Biochemist: The target is the glutathione-dependent formaldehyde-activating enzyme from Roseovarius.

Target sequence: MIKGACLCGAVAFRLEGKARDILGCHCGQCRKQSGFYWAATSVADEGLVMERDDGLAWFQSSQMARRGFCKICGSGLFWKPEDAPRTVVAAASLEPGHGLKMTAHVFLEDKGDYYEIGDGLPQFARFSGGENA

Starting minibinder: GRIFRRLERDLYEFFDEPYENPEDFVKKAKKLVKKMRKKLKKEGLSDDEIDEIMAYFYQEIDKRLRKLYR

Predicted structure:
């Protein structure tokens, strides 16, 4: 069980069940929402349990997916594809000690030009296990 | 690998199919992604692998839709 929250605490949740390894996503939407690249895990929908949702708001970022954020402090928290039974969760929103590690970078074909990646992790142009960047 | 390339080809063939309006395109695209997810699961991929691959397909559909609404 892993706890998480936005910056101001108006959105709080816990992750139950298996959370996948963290991936760094460099796609354009993730970069615009986060201000950098976006490191996130995912869980089954039933494993994302809201403890407080006073500040939770959703932006329909496309016809296929929406992005959850705190409307009070602006924290980007979730990405939810409408047809998948899983929710992607910002790694930075998780309380320390969760044990998850970033294992790869994805969507490097859309990488921003304002940073370098020097952590030695695998870099994929699109999804992990696909074409390398 | 081979399943991904087949599904990617199916997606681009879908983009060339006729549709009545953007709402009709979205309805058909949602049906297509459900089929793709089933095929990936049948190939024995883990949920994590499937979600990563599907994220790519969602992005491609989104790019196409943005052109339709432009």

Structural biologist: Each verdict on binding comes from assessing a predicted interface, so structures and outcomes are both computed, not measured.

Biochemist: The first trial makes K34->D in the binder's helix 2, and D48->E, E52->R and Y58->F in helix 3. What happens?

Structural biologist: K34 grazes target D83, and D48 meets target R20 and R86. E52 lies against target L23 and hydrogen-bonds to S128, while Y58 rests on target M64, W79 and P81. The set is predicted to diminish binding sharply. No reliable placement emerges, so contacts cannot identify the cause.

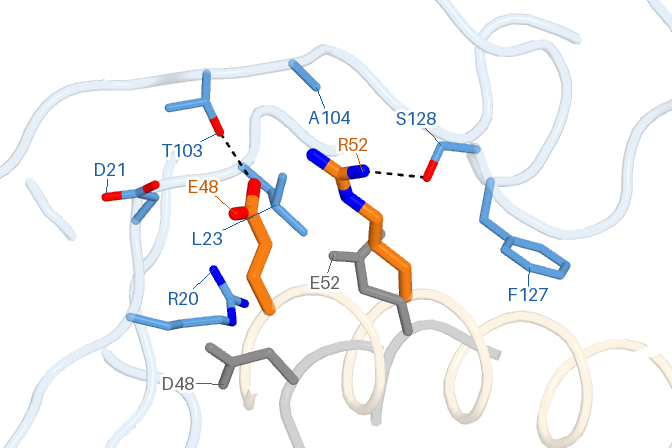
E52->R and D48->E near target R20, L23 and S128, with old side chains gray, new ones orange and target residues blue. Only one of the repeated predictions is pictured each time, with dashes for its possible hydrogen bonds; some don't hold up in repeat predictions, and the text doesn't count them.

Biochemist: What about K34->R with E52->M, again on the starting design?

Structural biologist: These replace the lysine near target D83 and the glutamate bonded to target S128. They are predicted to diminish binding. The pose is uncertain, though methionine's inability to reproduce glutamate's hydrogen bonds may contribute.

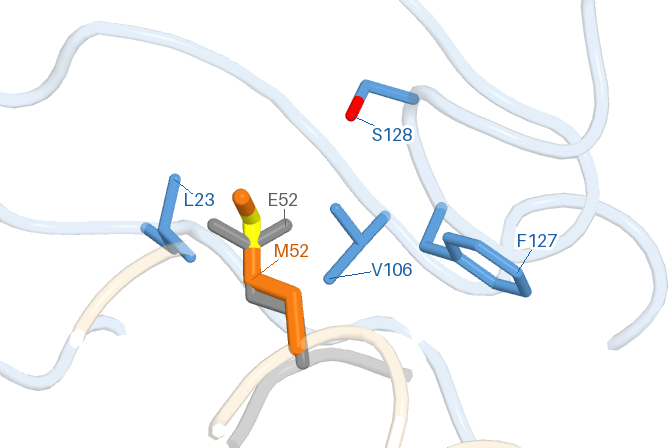
E52->M near target L23, F127 and S128.

Biochemist: And K34->G, D48->E, Y58->F and D62->Y?

Structural biologist: The first three sit by target D83, R86 and W79 respectively, and D62, in helix 3, touches target S62. Predicted binding diminishes greatly, leaving no dependable pose. Glycine could loosen helix 2, or tyrosine could crowd the target loop, but neither is tested alone.

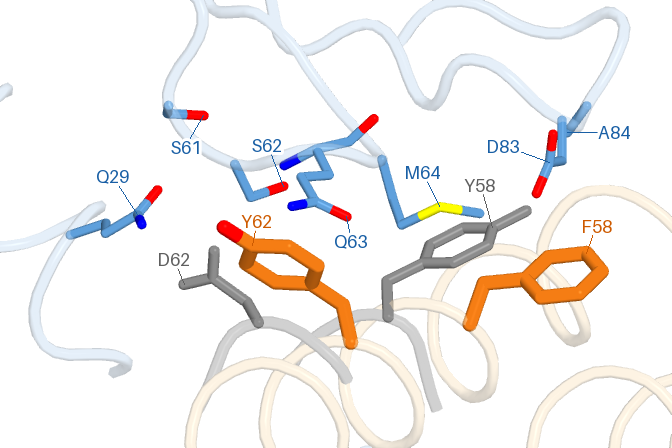
Y58->F and D62->Y near target Q29, S62, M64 and D83.

Biochemist: What does L65->F do?

Structural biologist: L65, late in helix 3, leans on target Q63. Phenylalanine is predicted to boost binding strongly, making this the best design so far. The ring also lies on Q63, plausibly offering it a broader surface. Binder R66 gains a hydrogen bond to the backbone of target S61, although Y56 loses its bond to target R126 and I61 leaves target M64.

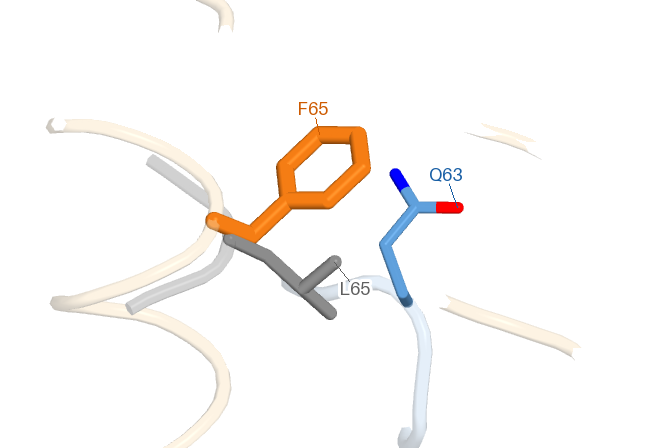
L65->F beside target Q63.

Biochemist: With F65 in place, how does E52->V fare?

Structural biologist: E52 still touches target L23 and bonds to the side chain and backbone of S128. The swap is predicted to diminish binding and is dropped. Valine reaches target F107 and F127, but here those nonpolar contacts apparently fail to repay the lost hydrogen bonds.

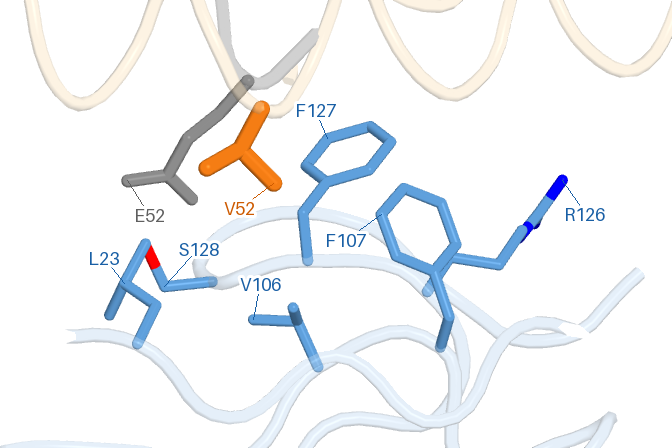
E52->V among target L23, F107, F127 and S128.

Biochemist: How about P18->K with Q59->H?

Structural biologist: P18 is in a loop with no lasting target contact, while Q59, in helix 3, touches target C27 and F107. A boost in binding is predicted, and both carry forward. H59 stays against F107 and hydrogen-bonds to target D110, and binder Y56 regains its bond to target R126. Since K18 finds no steady partner, histidine is the likelier contributor, though the pair is not separated.

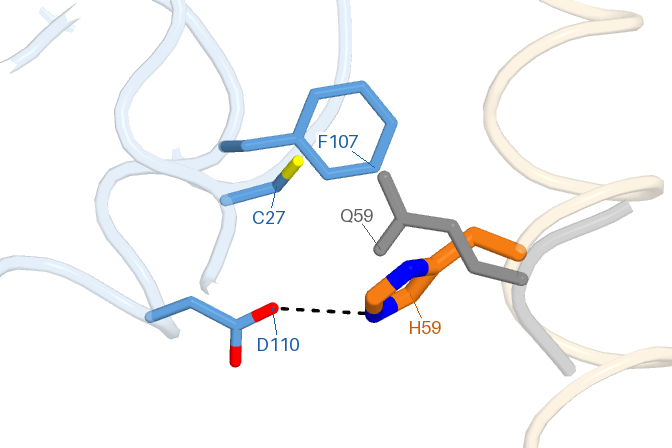
Q59->H with target C27, F107 and D110.

Biochemist: What follows from D47->E and D51->N in helix 3?

Structural biologist: Both aspartates touch target R86, and D51 forms a salt bridge with it. The pair is predicted to diminish binding relative to the best design so far. E47 contacts target P85 and R86, but neutral N51 only brushes that region. Losing the charge pairing is a plausible cause.

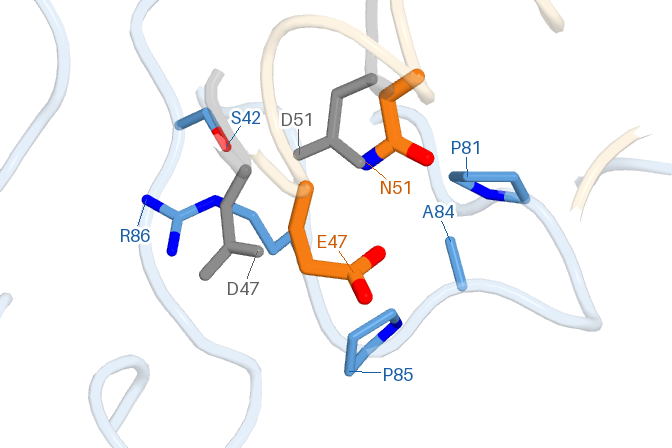
D51->N and D47->E near target A84, P85 and R86.

Biochemist: And R37->Q alone?

Structural biologist: R37, in helix 2, lies against target A84 and P85. Predicted binding is essentially unchanged, so arginine stays. Glutamine keeps A84 and hydrogen-bonds to the backbone of target D83, perhaps an even exchange for the lost packing.

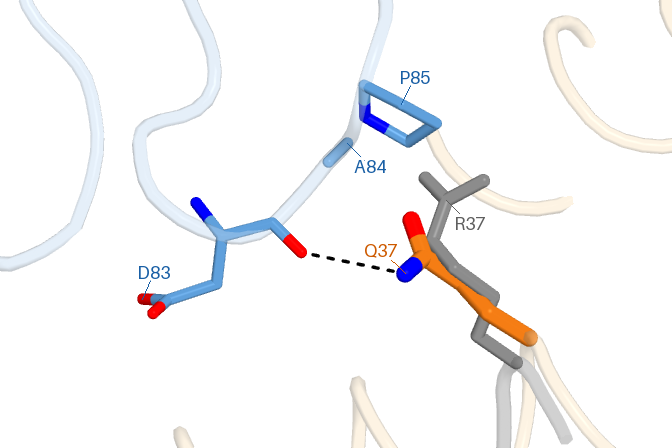
R37->Q beside target D83, A84 and P85.

Biochemist: The next trial combines A29->V, A55->E, Y56->F and Y58->K. Where do they sit?

Structural biologist: A29, in helix 2, skims target M64. In helix 3, A55 touches target W79 and F107, Y56 meets target F107 and R126, and Y58 covers target M64, W79 and P81. Binding is predicted to diminish severely. The binder shifts: V29 touches M64, E55 pairs with target R20 and R86, and F56 moves to target R20, L23 and F127. K58 keeps P81 but leaves M64 and W79. Two new charges probably suit this nonpolar patch poorly, though the blame cannot be divided.

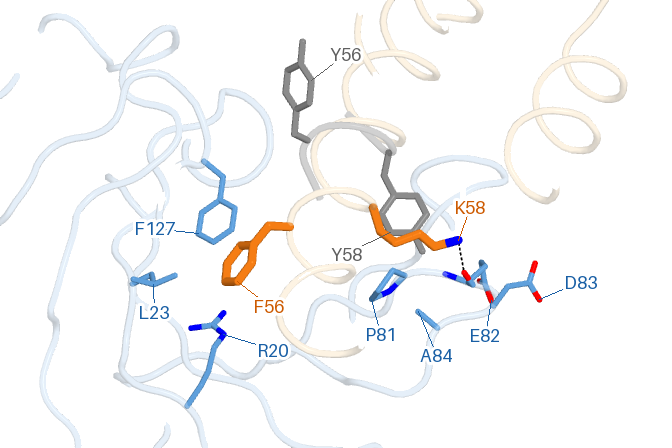
Y58->K and Y56->F with target R20, L23, P81, E82 and F127.

Biochemist: What about Y12->K in helix 1?

Structural biologist: Y12 has no consistent partner on the target. The prediction leaves binding about level, and the mutation is not kept. Lysine finds no partner either, which probably explains the indifference.

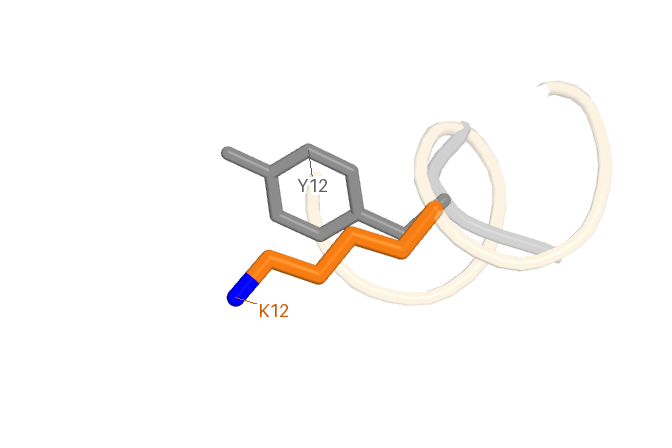
Y12->K, with no target residue near enough to draw.

Biochemist: And F65->M?

Structural biologist: The ring being replaced rests on target Q63. Methionine is predicted to diminish binding. It touches Q63 too, so the partner alone explains nothing; a flexible chain may cover it less well than a flat ring.

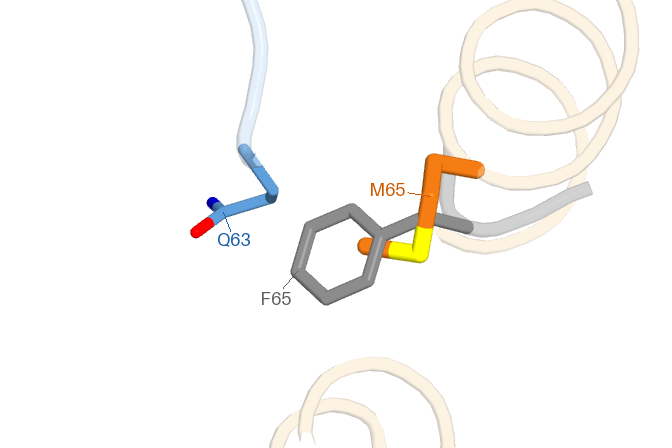
F65->M beside target Q63.

Biochemist: What does K34->R do by itself?

Structural biologist: K34 only just reaches target D83. No appreciable change in binding is predicted, so lysine remains. Arginine does form a salt bridge with D83, but competition from water may leave that bridge worth little.

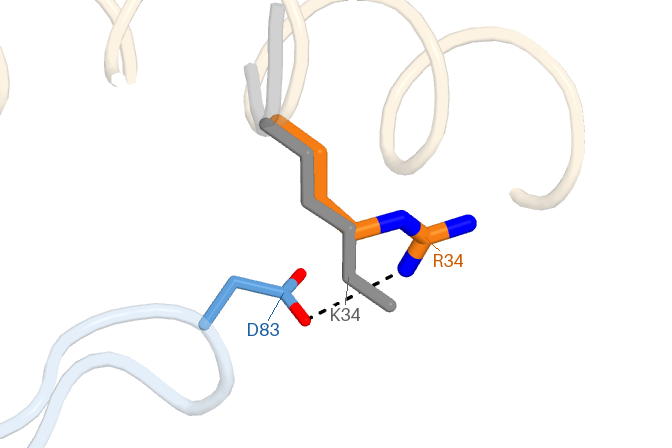
K34->R beside target D83.

Biochemist: Now take R2->K, R37->Q, E52->V and A55->M together.

Structural biologist: R2, in helix 1, has no stable contact. R37 touches target A84 and P85, E52 engages target L23 and S128, and A55 meets target W79 and F107. This combination is predicted to boost binding, and all four enter the best design so far. K2 stays free, Q37 bonds to the backbone of target D83, V52 lies on target L23 and F127, and M55 rests on W79. Binder K34 and D51 gain salt bridges to target D83 and R20 respectively.

Alone, Q37 is neutral and V52 unfavorable, so context matters. Methionine may fill the space beside the tryptophan better and change how valine sits, but no trial isolates it.

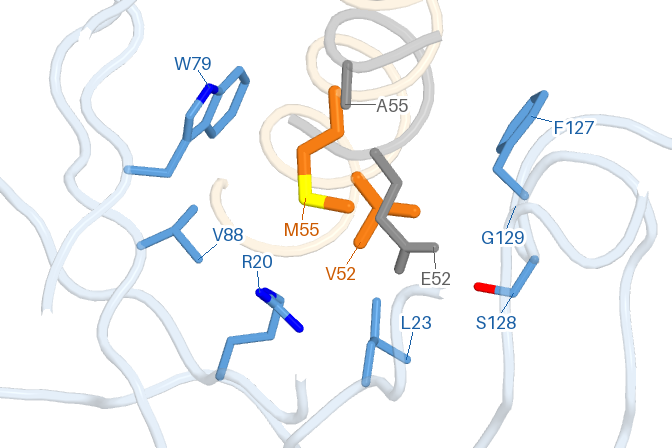
E52->V and A55->M with target L23, W79 and F127.

Biochemist: On that background, what about A29->M, Y56->I, K63->R and F65->M?

Structural biologist: A29 touches target M64, Y56 bonds to target R126 and lies on F127, K63 in helix 3 pairs with target E109, and F65 covers target Q63. Predicted binding diminishes steeply. M29 and M65 both touch M64, I56 keeps only F127, and R63 bridges target E109 and D110. The binder shifts, taking its K30 and V33 off M64. Removing two aromatic rings may outweigh the added charge pairing.

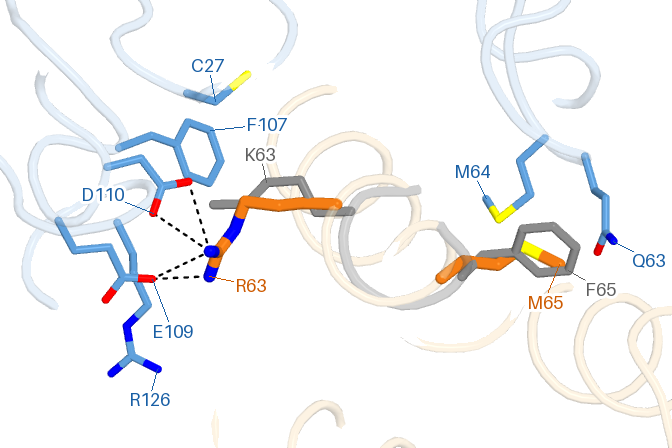
K63->R and F65->M near target Q63, M64, E109 and D110, with the old binder laid onto the new pose.

Biochemist: How do G1->S and F65->Q fare?

Structural biologist: G1, at the binder's tip, grazes target N132, and F65 sits on target Q63. Together they are predicted to diminish binding. S1 has no regular contact, while Q65 still touches Q63. That fits a preference for the ring over leucine, methionine and glutamine, although serine's share is unknown.

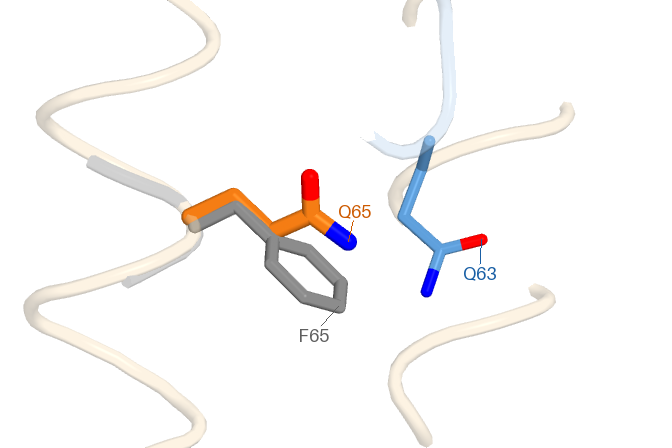
F65->Q beside target Q63.

Biochemist: And Y58->H?

Structural biologist: Y58 lies across target M64, W79 and P81 and hydrogen-bonds to the backbone of D83. This single mutation is predicted to diminish binding greatly. Histidine retains those neighbors and bonds to D83, so its own contacts hardly explain so large an effect. Its smaller, more polar ring may fill the site poorly, and helix 2 also loses some packing against M64 and D83.

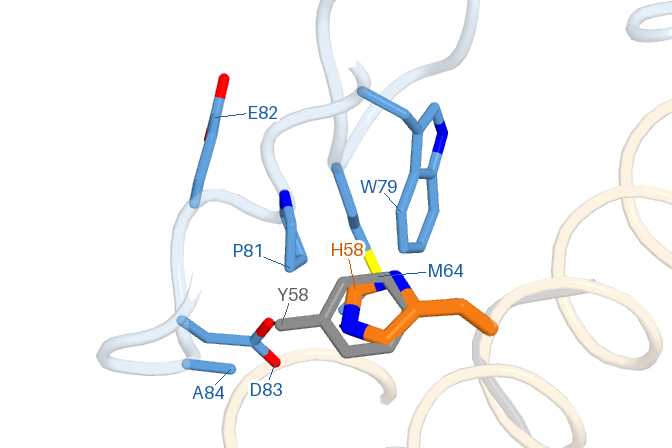
Y58->H among target M64, W79, P81 and D83.

Biochemist: What about K34->R with V52->I?

Structural biologist: K34 now bridges to target D83, and V52 touches target L23 and F127. Binding is predicted to hold about steady, so neither is adopted. Arginine preserves the bridge, and isoleucine keeps valine's partners while reaching target R20. Both seem to do much the same job as before.

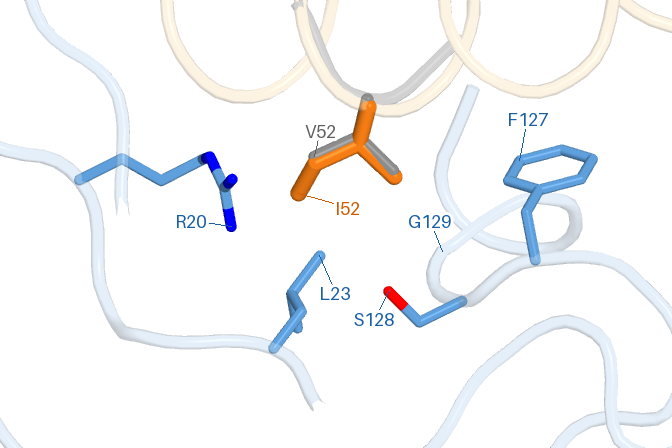
V52->I near target R20, L23 and F127.

Biochemist: Which design is best overall?

Structural biologist: The one carrying R2->K, P18->K, R37->Q, E52->V, A55->M, Q59->H and L65->F, which together are predicted to boost binding greatly over the start.

Final sequence: GKIFRRLERDLYEFFDEKYENPEDFVKKAKKLVKKMQKKLKKEGLSDDEIDVIMMYFYHEIDKRFRKLYR

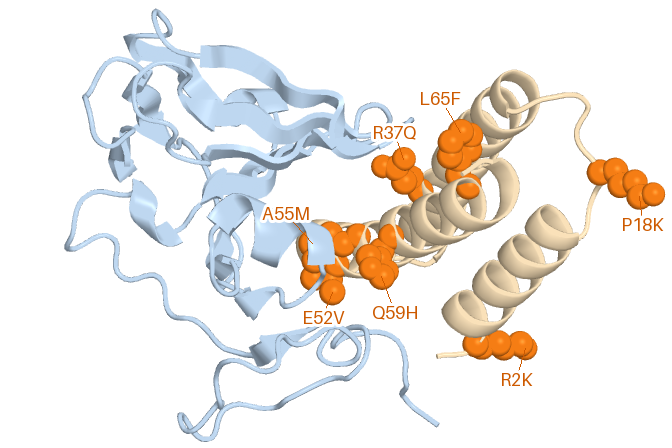
The final complex, with the target pale blue, the binder pale orange and side chains that differ from the start as orange spheres.

Biochemist: So what does this target want from a binder?

Structural biologist: The predictions favor an interface carried by helix 3, with helix 2 supporting it along target Q63, M64 and D83. Single mutations give the clearest evidence: tyrosine at 58 against target M64, W79 and P81, and phenylalanine at 65 on target Q63.

Combined mutations suggest the rest. They favor aspartate at 51 facing target R20 and R86, methionine at 55 on target W79, tyrosine at 56 by target R126, and histidine at 59 by target F107 and D110. Position 52 accepts valine or isoleucine against target L23 and F127 in the final background, but prefers glutamate to valine in an earlier one.

The predictions argue against charges at 55 and 58, removing the charge at 51, and smaller or nonaromatic replacements for the rings at 56, 58 and 65. An extra polar contact from 34 or 37 brings little predicted benefit by itself.